Q: The target is the biofilm formation regulator BssR from Enterobacteriaceae: MHELRDEALLLQRLGEMHRTLFSTLQICRACGQLSMAESERLRDALFALSAQFRLPGEGVPEQEIVLCQNAAQALSHAALCLMSGPHDCPQWCSVDARKLAACVDELGNVHNALEQASTVTPLD

The starting binder is a nanobody: QVQLQESGGGLVQPGGSLRLSCAASGDTFSISNMGWYRQSPGKQRELVATIAHGDLTLHVYSVKGRFTISRENAKNAWYLQMNSLKPEDTGVYYCHALLRSMRESWGQGTQVTVSS

Predicted complex (target, then binder):
């Protein structure tokens, strides 16, 4: 039996991840470095969520399928951004703040798009 | 609206410890990410640590290993445990919440002074 998505939970997780990357960007702008361990946990969480958006969605409209693929891609781009740049110290990694800012924007855009598509049939 | 109240600041000797607490009230359901900022004299307010869903934490490298952010969701509270304090840690520490709307909420600040 294939794992099926909980669409509302995935949208919630996407928003949380967008906000988390926004906070991460503030750290990168302040000091340009992340703890290797913290960056690895965040990268792993980004890839895991990306994989969930690629799972089959039962009854998901065609437009939302494309948006989910875009979200999965945006999450993977952000995860790869956190793997960028060698570092002098194995405990710290260097993150390109400009690339991360673009990833934050991309995640915000896909989150907004999915949120709008979801509210076309709202639960009042 | 979300209201944030800090506590736990004070005067401490170098090498000492303090634990800052933040209590949130009001529309606490809207809080997504929790954090701590600090402002040293003559400098801009800077992020110190943040905690997100799944207990994903981030600390600036200057405090990593000495400071630890944590939270108690049942109490709508989060904490900053500060160990091995140094004079350069002196400043005003602000409780911070990033809301689901992307708006930010701030506490009033609590003074931390690390001095002989």
């Amino acid at each position: 039996m294939h794992e099926l998505r909980d669409e509302a939970l995935l949208l919630q997780r996407l928003g949380e991840m967008h906000r988390t990357l926004f906070s991460t960007l503030q750290i990168c702008r302040a000091c340009g470095q992340l703890s290797m361990a913290e960056s690895e946990r965040l990268r792993d969480a980004l890839f895991a969520l990306s994989a969930q958006f690629r799972l089959p969605g039962e009854g998901v409209p065609e437009q939302e399928i494309v948006l989910c693929q875009n979200a999965a891609q945006a999450l993977s781009h952000a995860a790869l951004c956190l793997m960028s740049g060698p570092h002098d110290c194995p405990q710290w990694c260097s993150v390109d703040a400009r690339k991360l800012a673009a990833c934050v924007d991309e995640l915000g855009n896909v989150h907004n798009a999915l949120e709008q598509a979801s509210t076309v049939t709202p639960l009042d | 609206q979300v209201q944030l109240q800090e506590s736990g600041g004070g005067l401490v000797q170098p090498g000492g410890s303090l634990r800052l607490s933040c209590a949130a009230s009001g529309d606490t359901f809207s809080i997504s990410n929790m954090g701590w900022y600090r402002q040293s004299p003559g400098k801009q307010r800077e992020l110190v640590a943040t905690i997100a869903h799944g207990d994903l934490t981030l600390h600036v490298y200057s405090v990593k290993g000495r400071f630890t952010i944590s939270r108690e969701n049942a109490k709508n509270a989060w904490y900053l445990q500060m160990n091995s304090l140094k004079p350069e840690d002196t400043g005003v520490y602000y409780c911070h919440a990033l809301l689901r709307s992307m708006r930010e909420s701030w506490g009033q600040g609590t003074q931390v002074t690390v001095s002989s």

How does it sit on the target?

A: Mostly against helices. With each chain numbered sequentially, the binder's CDR1 and CDR3 gather around target R19. CDR2 runs across target T20, T24 and I27 and reaches E38, R41 and L42, while framework residue Y61 rests on target C31 and W92. Every structure and binding outcome here is a prediction from a modelled interface, not a measurement.

Q: Binder L56 lies against target R41 and L42. How does L56→D rank against the starting design?

A: Far below it in predicted binding, with no reliable pose. Aspartate might seem a partner for R41, but this spot probably needs a nonpolar group against L42 and the arginine's stem.

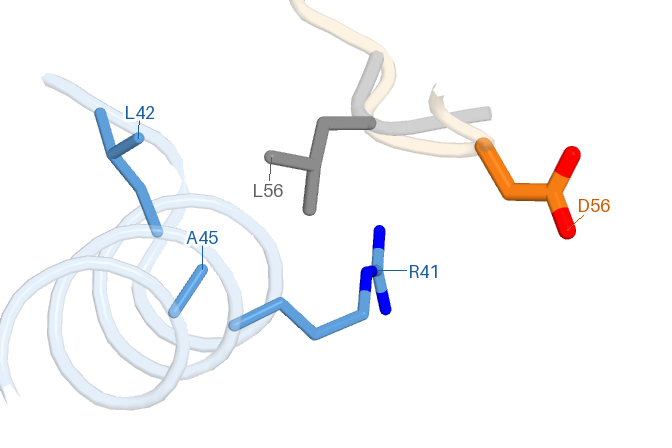
L56→D overlaid on the earlier pose near target R41, L42 and A45, with the old side chain gray, the new one orange and target residues blue. Throughout, dashed lines are the polar contacts of just the one model drawn; the text follows the consensus of the predictions, so the two can differ.

Q: Binder L58 touches target T24 and I27. Does the nanobody attach better after L58→R?

A: No, it is predicted to attach far less well, and its placement becomes uncertain. A long, charged side chain likely fits poorly on this largely nonpolar patch.

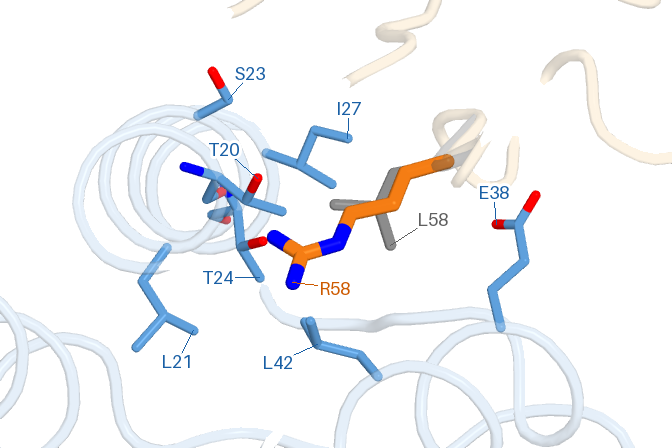
L58→R overlaid on the earlier pose, near target T24, I27 and E38.

Q: Binder A52 sits on target T20. Does A52→L raise, lower or preserve binding?

A: It sharply lowers predicted binding, leaving no convincing complex. There may be too little room for leucine so close to the helix.

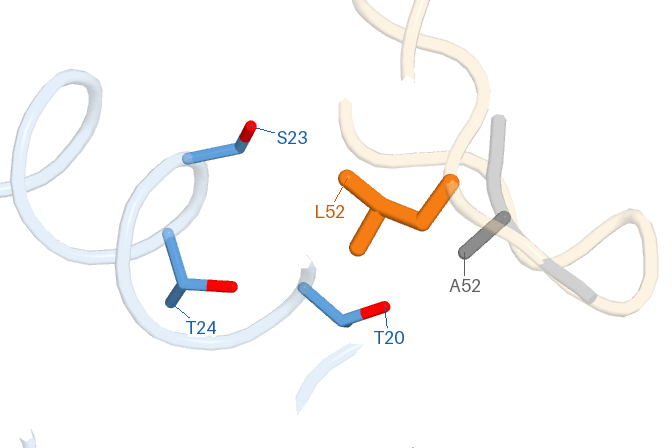
A52→L beside target T20, S23 and T24.

Q: Binder R100 leans on target R19 and makes a backbone hydrogen bond with it. Does R100→I affect binding?

A: It doesn't appear to in the prediction. Isoleucine only grazes R19, which suggests that the arginine's contact adds little. The starting design remains the best so far.

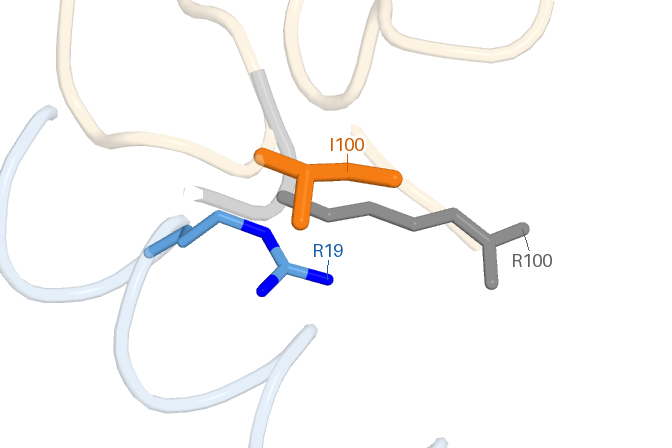
R100→I beside target R19.

Q: Binder H59 hydrogen-bonds to target E38 through both backbone and side chain. Does H59→V disrupt association?

A: Yes, predicted association is severely disrupted, and no clear pose emerges. Valine's side chain cannot hydrogen-bond, which may explain the loss.

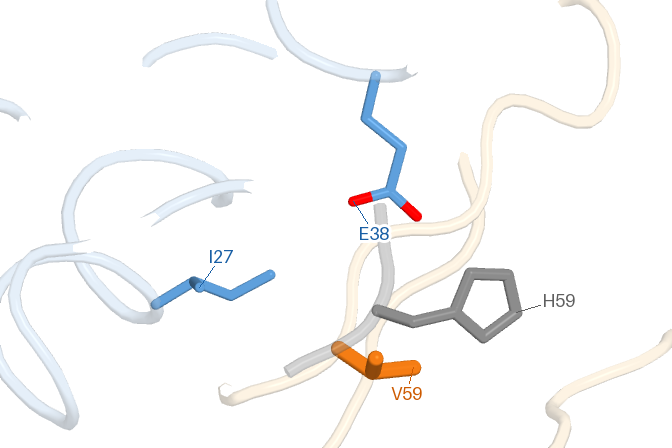
H59→V near target I27 and E38.

Q: Back at binder L56, on target R41 and L42, what is the expected effect of L56→F?

A: It is expected to enhance binding, making this the best design so far. Phenylalanine keeps both contacts and reaches target A45, plausibly covering the nonpolar surface more fully. Elsewhere, binder N33 trades its hydrogen bond to target T20 for bonds to S23 and the R19 backbone, and binder R100 loses its backbone bond.

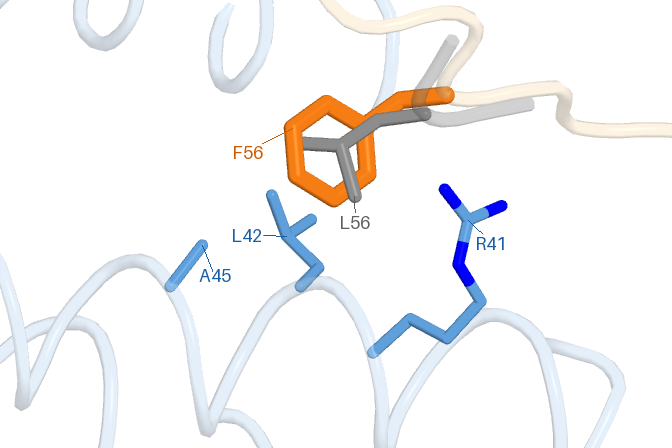
L56→F beside target R41, L42 and A45.

Q: With N33 bonded that way and F56 on its patch, how does N33→D + F56→L rank against the best design so far?

A: Below it in predicted binding. D33 keeps the bond to target S23 but loses the one to the R19 backbone, and L56 only brushes target T20, R41 and L42. Giving up phenylalanine could account for the drop, so aspartate's share is unclear.

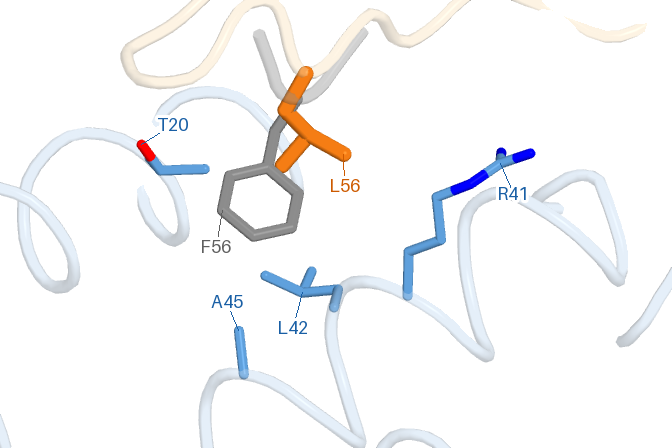
F56→L near target T20, R41, L42 and A45.

Q: Binder F56 stays, then, covering target R41, L42 and A45. Does F56→N make the nanobody attach better?

A: No, modelled attachment is far weaker, with no settled pose. Asparagine is neutral yet fares like aspartate, so small size and polarity, more than charge, seem to be the trouble.

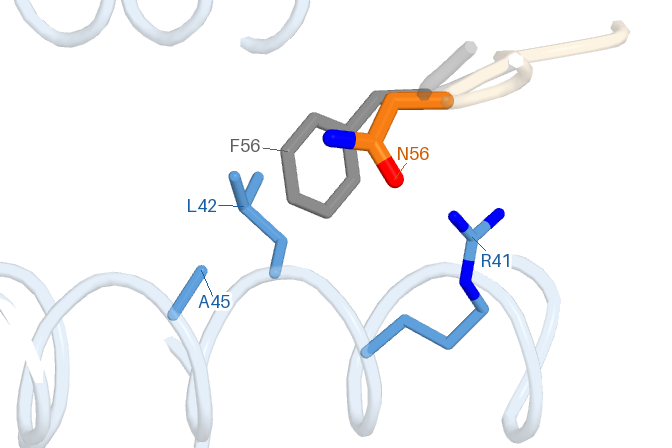
F56→N overlaid on the earlier pose, near target R41, L42 and A45.

Q: Binder S32 touches and hydrogen-bonds to target R19. Does S32→N raise, lower or preserve binding?

A: It lowers predicted binding. Asparagine keeps both interactions, and binder T57 even regains a hydrogen bond to target E38, so the contacts don't explain the decline.

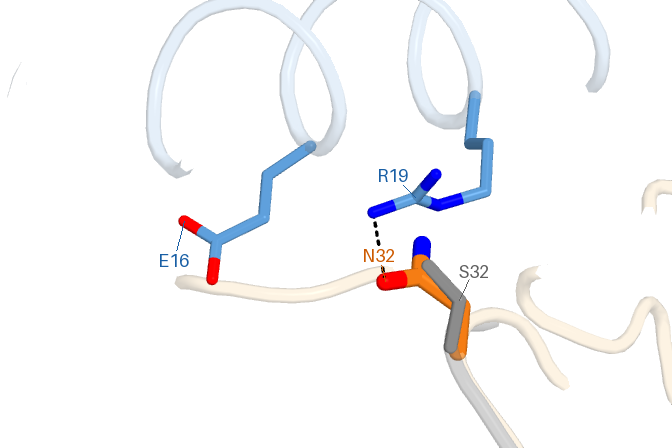
S32→N beside target E16 and R19.

Q: Binder G54 only skims target R41. Does G54→L affect binding?

A: It doesn't appear to: predicted binding is about the same, and the mutation is not kept. The leucine finds no lasting partner on the target, presumably why it adds nothing.

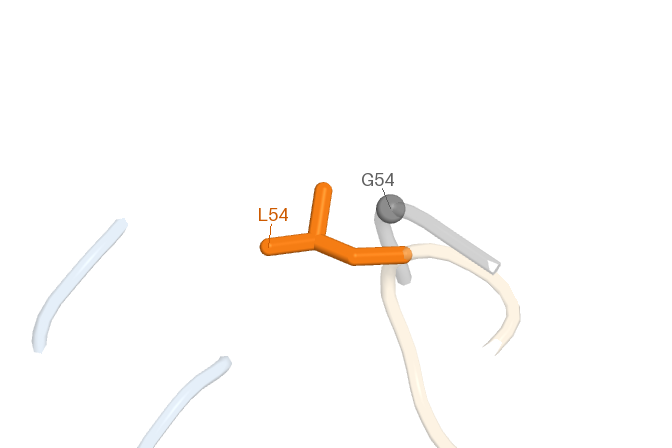
G54→L, with no target residue near enough to draw.

Q: Binder N33 bonds to target S23 and the R19 backbone, and binder A52 rests on target T20. Does N33→I + A52→W disrupt association?

A: Yes, severely in the prediction, with no dependable pose. Isoleucine cannot make asparagine's hydrogen bonds, and tryptophan probably crowds a spot where leucine already fares badly. Either or both could be responsible.

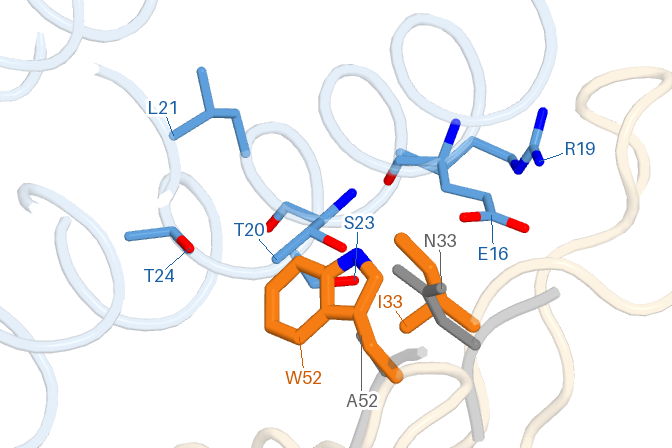
N33→I + A52→W overlaid on the earlier pose, near target R19, T20 and S23.

Q: In the F56 design, binder L58 touches target E38 as well as T24 and I27. What is expected of L58→R here?

A: It is expected to diminish binding greatly, again without a clear pose. A possible pairing with E38 apparently cannot make up for losing leucine's nonpolar fit.

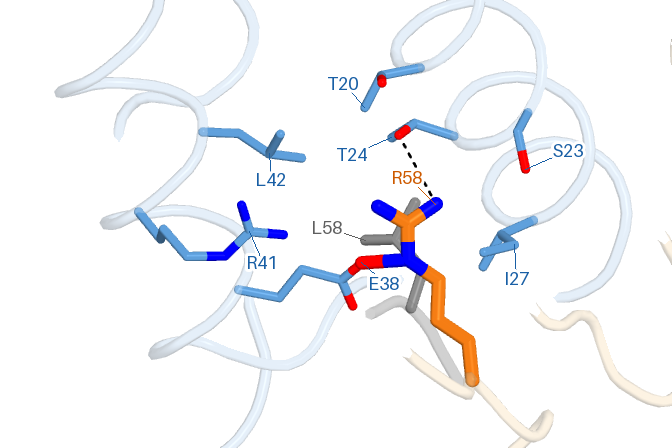
L58→R among target T24, I27, E38 and L42.

Q: Binder H53 contacts target E16, while binder R100 lies against target R19, positive charge near positive charge. Where does H53→P + R100→K rank?

A: Above the F56 design in predicted binding, so both mutations join the best design so far. P53 still touches E16, K100 still touches R19, and binder T57 hydrogen-bonds to target E38. Proline may stiffen CDR2 in a useful shape, and lysine may hold its charge more comfortably, but neither is tested alone.

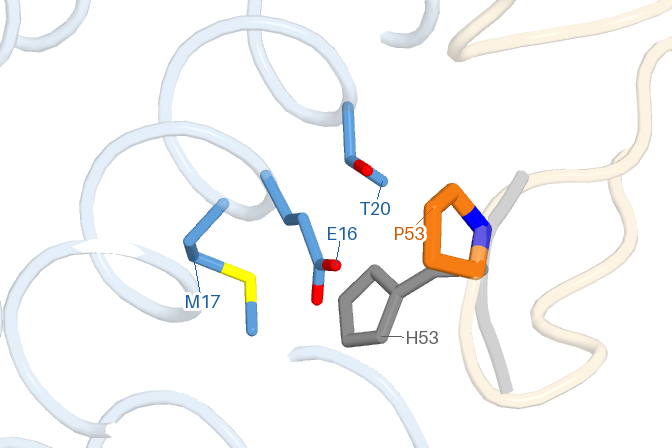
H53→P near target E16, M17 and T20.

Q: Binder G54 now makes a backbone hydrogen bond to target R41. Does the nanobody attach better with G54→L in this setting?

A: Yes, it is predicted to attach better, and this becomes the best design so far. L54 keeps that bond and settles against target E16 and M17. Binder P53 and F56 gain contact with target T20, though F56 leaves A45, and binder T57 and the H59 backbone lose bonds to target E38. Since the same mutation is neutral earlier, the neighboring proline may be turning leucine toward the helix.

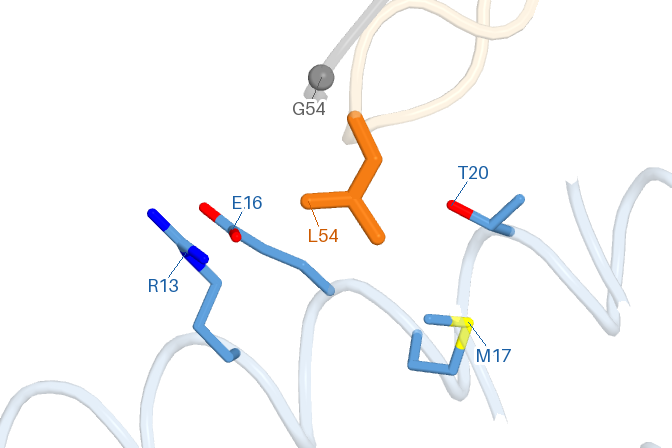
G54→L near target R13, E16, M17 and T20.

Q: Binder A52 still sits on target T20. Does A52→V raise, lower or preserve binding?

A: It preserves predicted binding, so alanine stays. Valine touches T20 too, but nearby contacts shift, with binder P53 and L54 losing their backbone bonds to the target. The site seems to tolerate a little extra bulk without rewarding it.

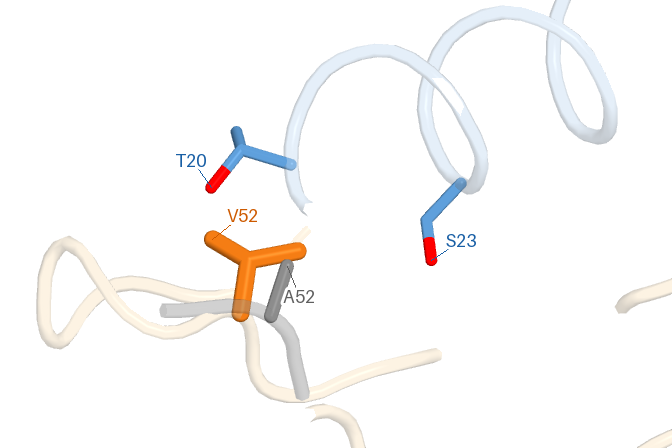
A52→V beside target T20 and S23.

Q: Binder P53 meets target E16, R19 and T20, and binder L54 meets target E16, M17 and R41. Does P53→T + L54→D affect binding?

A: It seems to: computed binding weakens greatly, and the nanobody has no clear placement. Threonine may loosen the loop, while aspartate would replace a nonpolar contact with a negative charge near E16. Their effects cannot be separated.

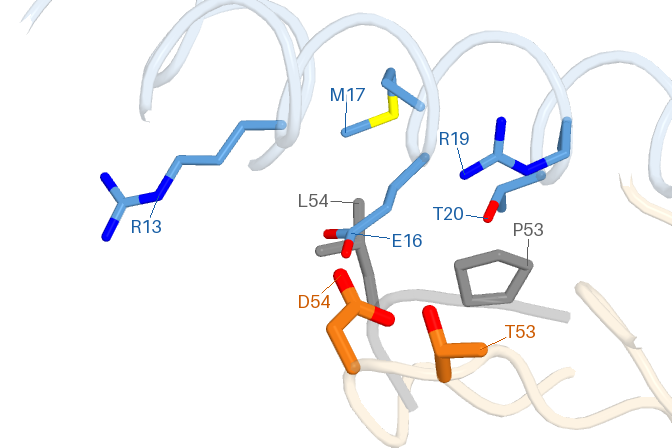
P53→T + L54→D near target E16, M17, R19 and T20.

Q: Binder L98 lies against target R19 and F22. Does L98→Q disrupt association?

A: Yes, predicted association weakens. Glutamine keeps F22 but loses R19, and other contacts go too, including binder M102 with target H18. A polar amide probably suits the aromatic ring and arginine stem less well than leucine does.

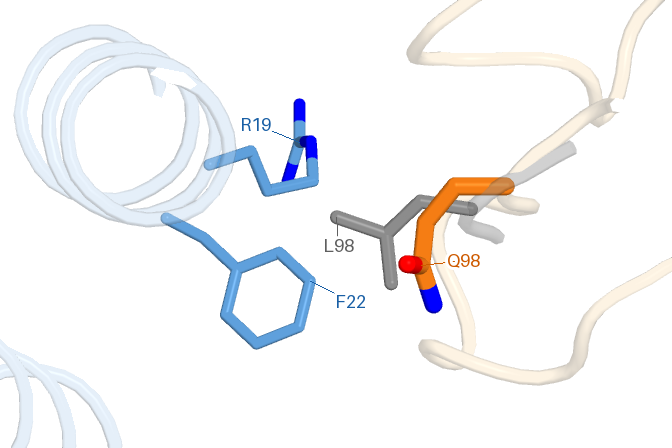
L98→Q beside target R19 and F22.

Q: Which design is best overall?

A: The one carrying H53→P + G54→L + L56→F + R100→K. It is predicted to bind far better than the start, with a confidently modelled interface.

Its sequence is: QVQLQESGGGLVQPGGSLRLSCAASGDTFSISNMGWYRQSPGKQRELVATIAPLDFTLHVYSVKGRFTISRENAKNAWYLQMNSLKPEDTGVYYCHALLKSMRESWGQGTQVTVSS

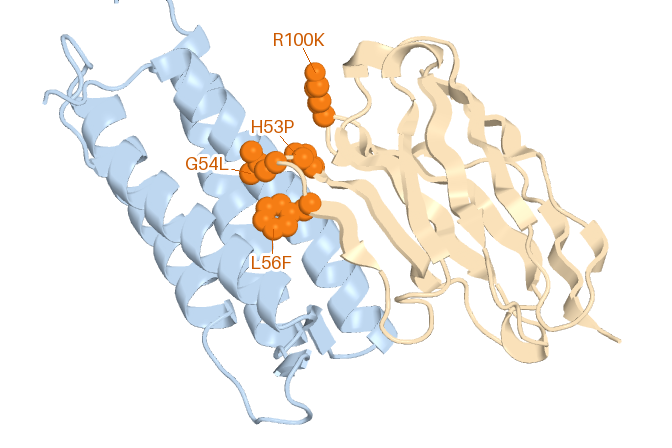
The whole final complex, with the target pale blue, the binder pale orange and side chains that differ from the start as orange spheres.

Q: What does this target want from a binder?

A: The predictions favor a largely nonpolar CDR2 face: phenylalanine at binder 56 against target R41 and L42, leucine at 58 against target T24 and I27, and a small residue at 52 over target T20. Leucine at binder 54 reaches target E16 and M17, but helps only in the design that has P53 and K100.

Around target R19, they favor keeping the binder's small S32 and nonpolar L98, and probably the hydrogen-bonding N33, while position 100 looks more forgiving. Histidine at binder 59 is much preferred to valine, at least in the starting design.

They argue against small polar residues at binder 56, arginine at 58, bulk beyond valine at 52 and glutamine at 98. An opposite charge nearby on the target is not, in these predictions, reason enough to give up a well-fitted hydrophobic side chain.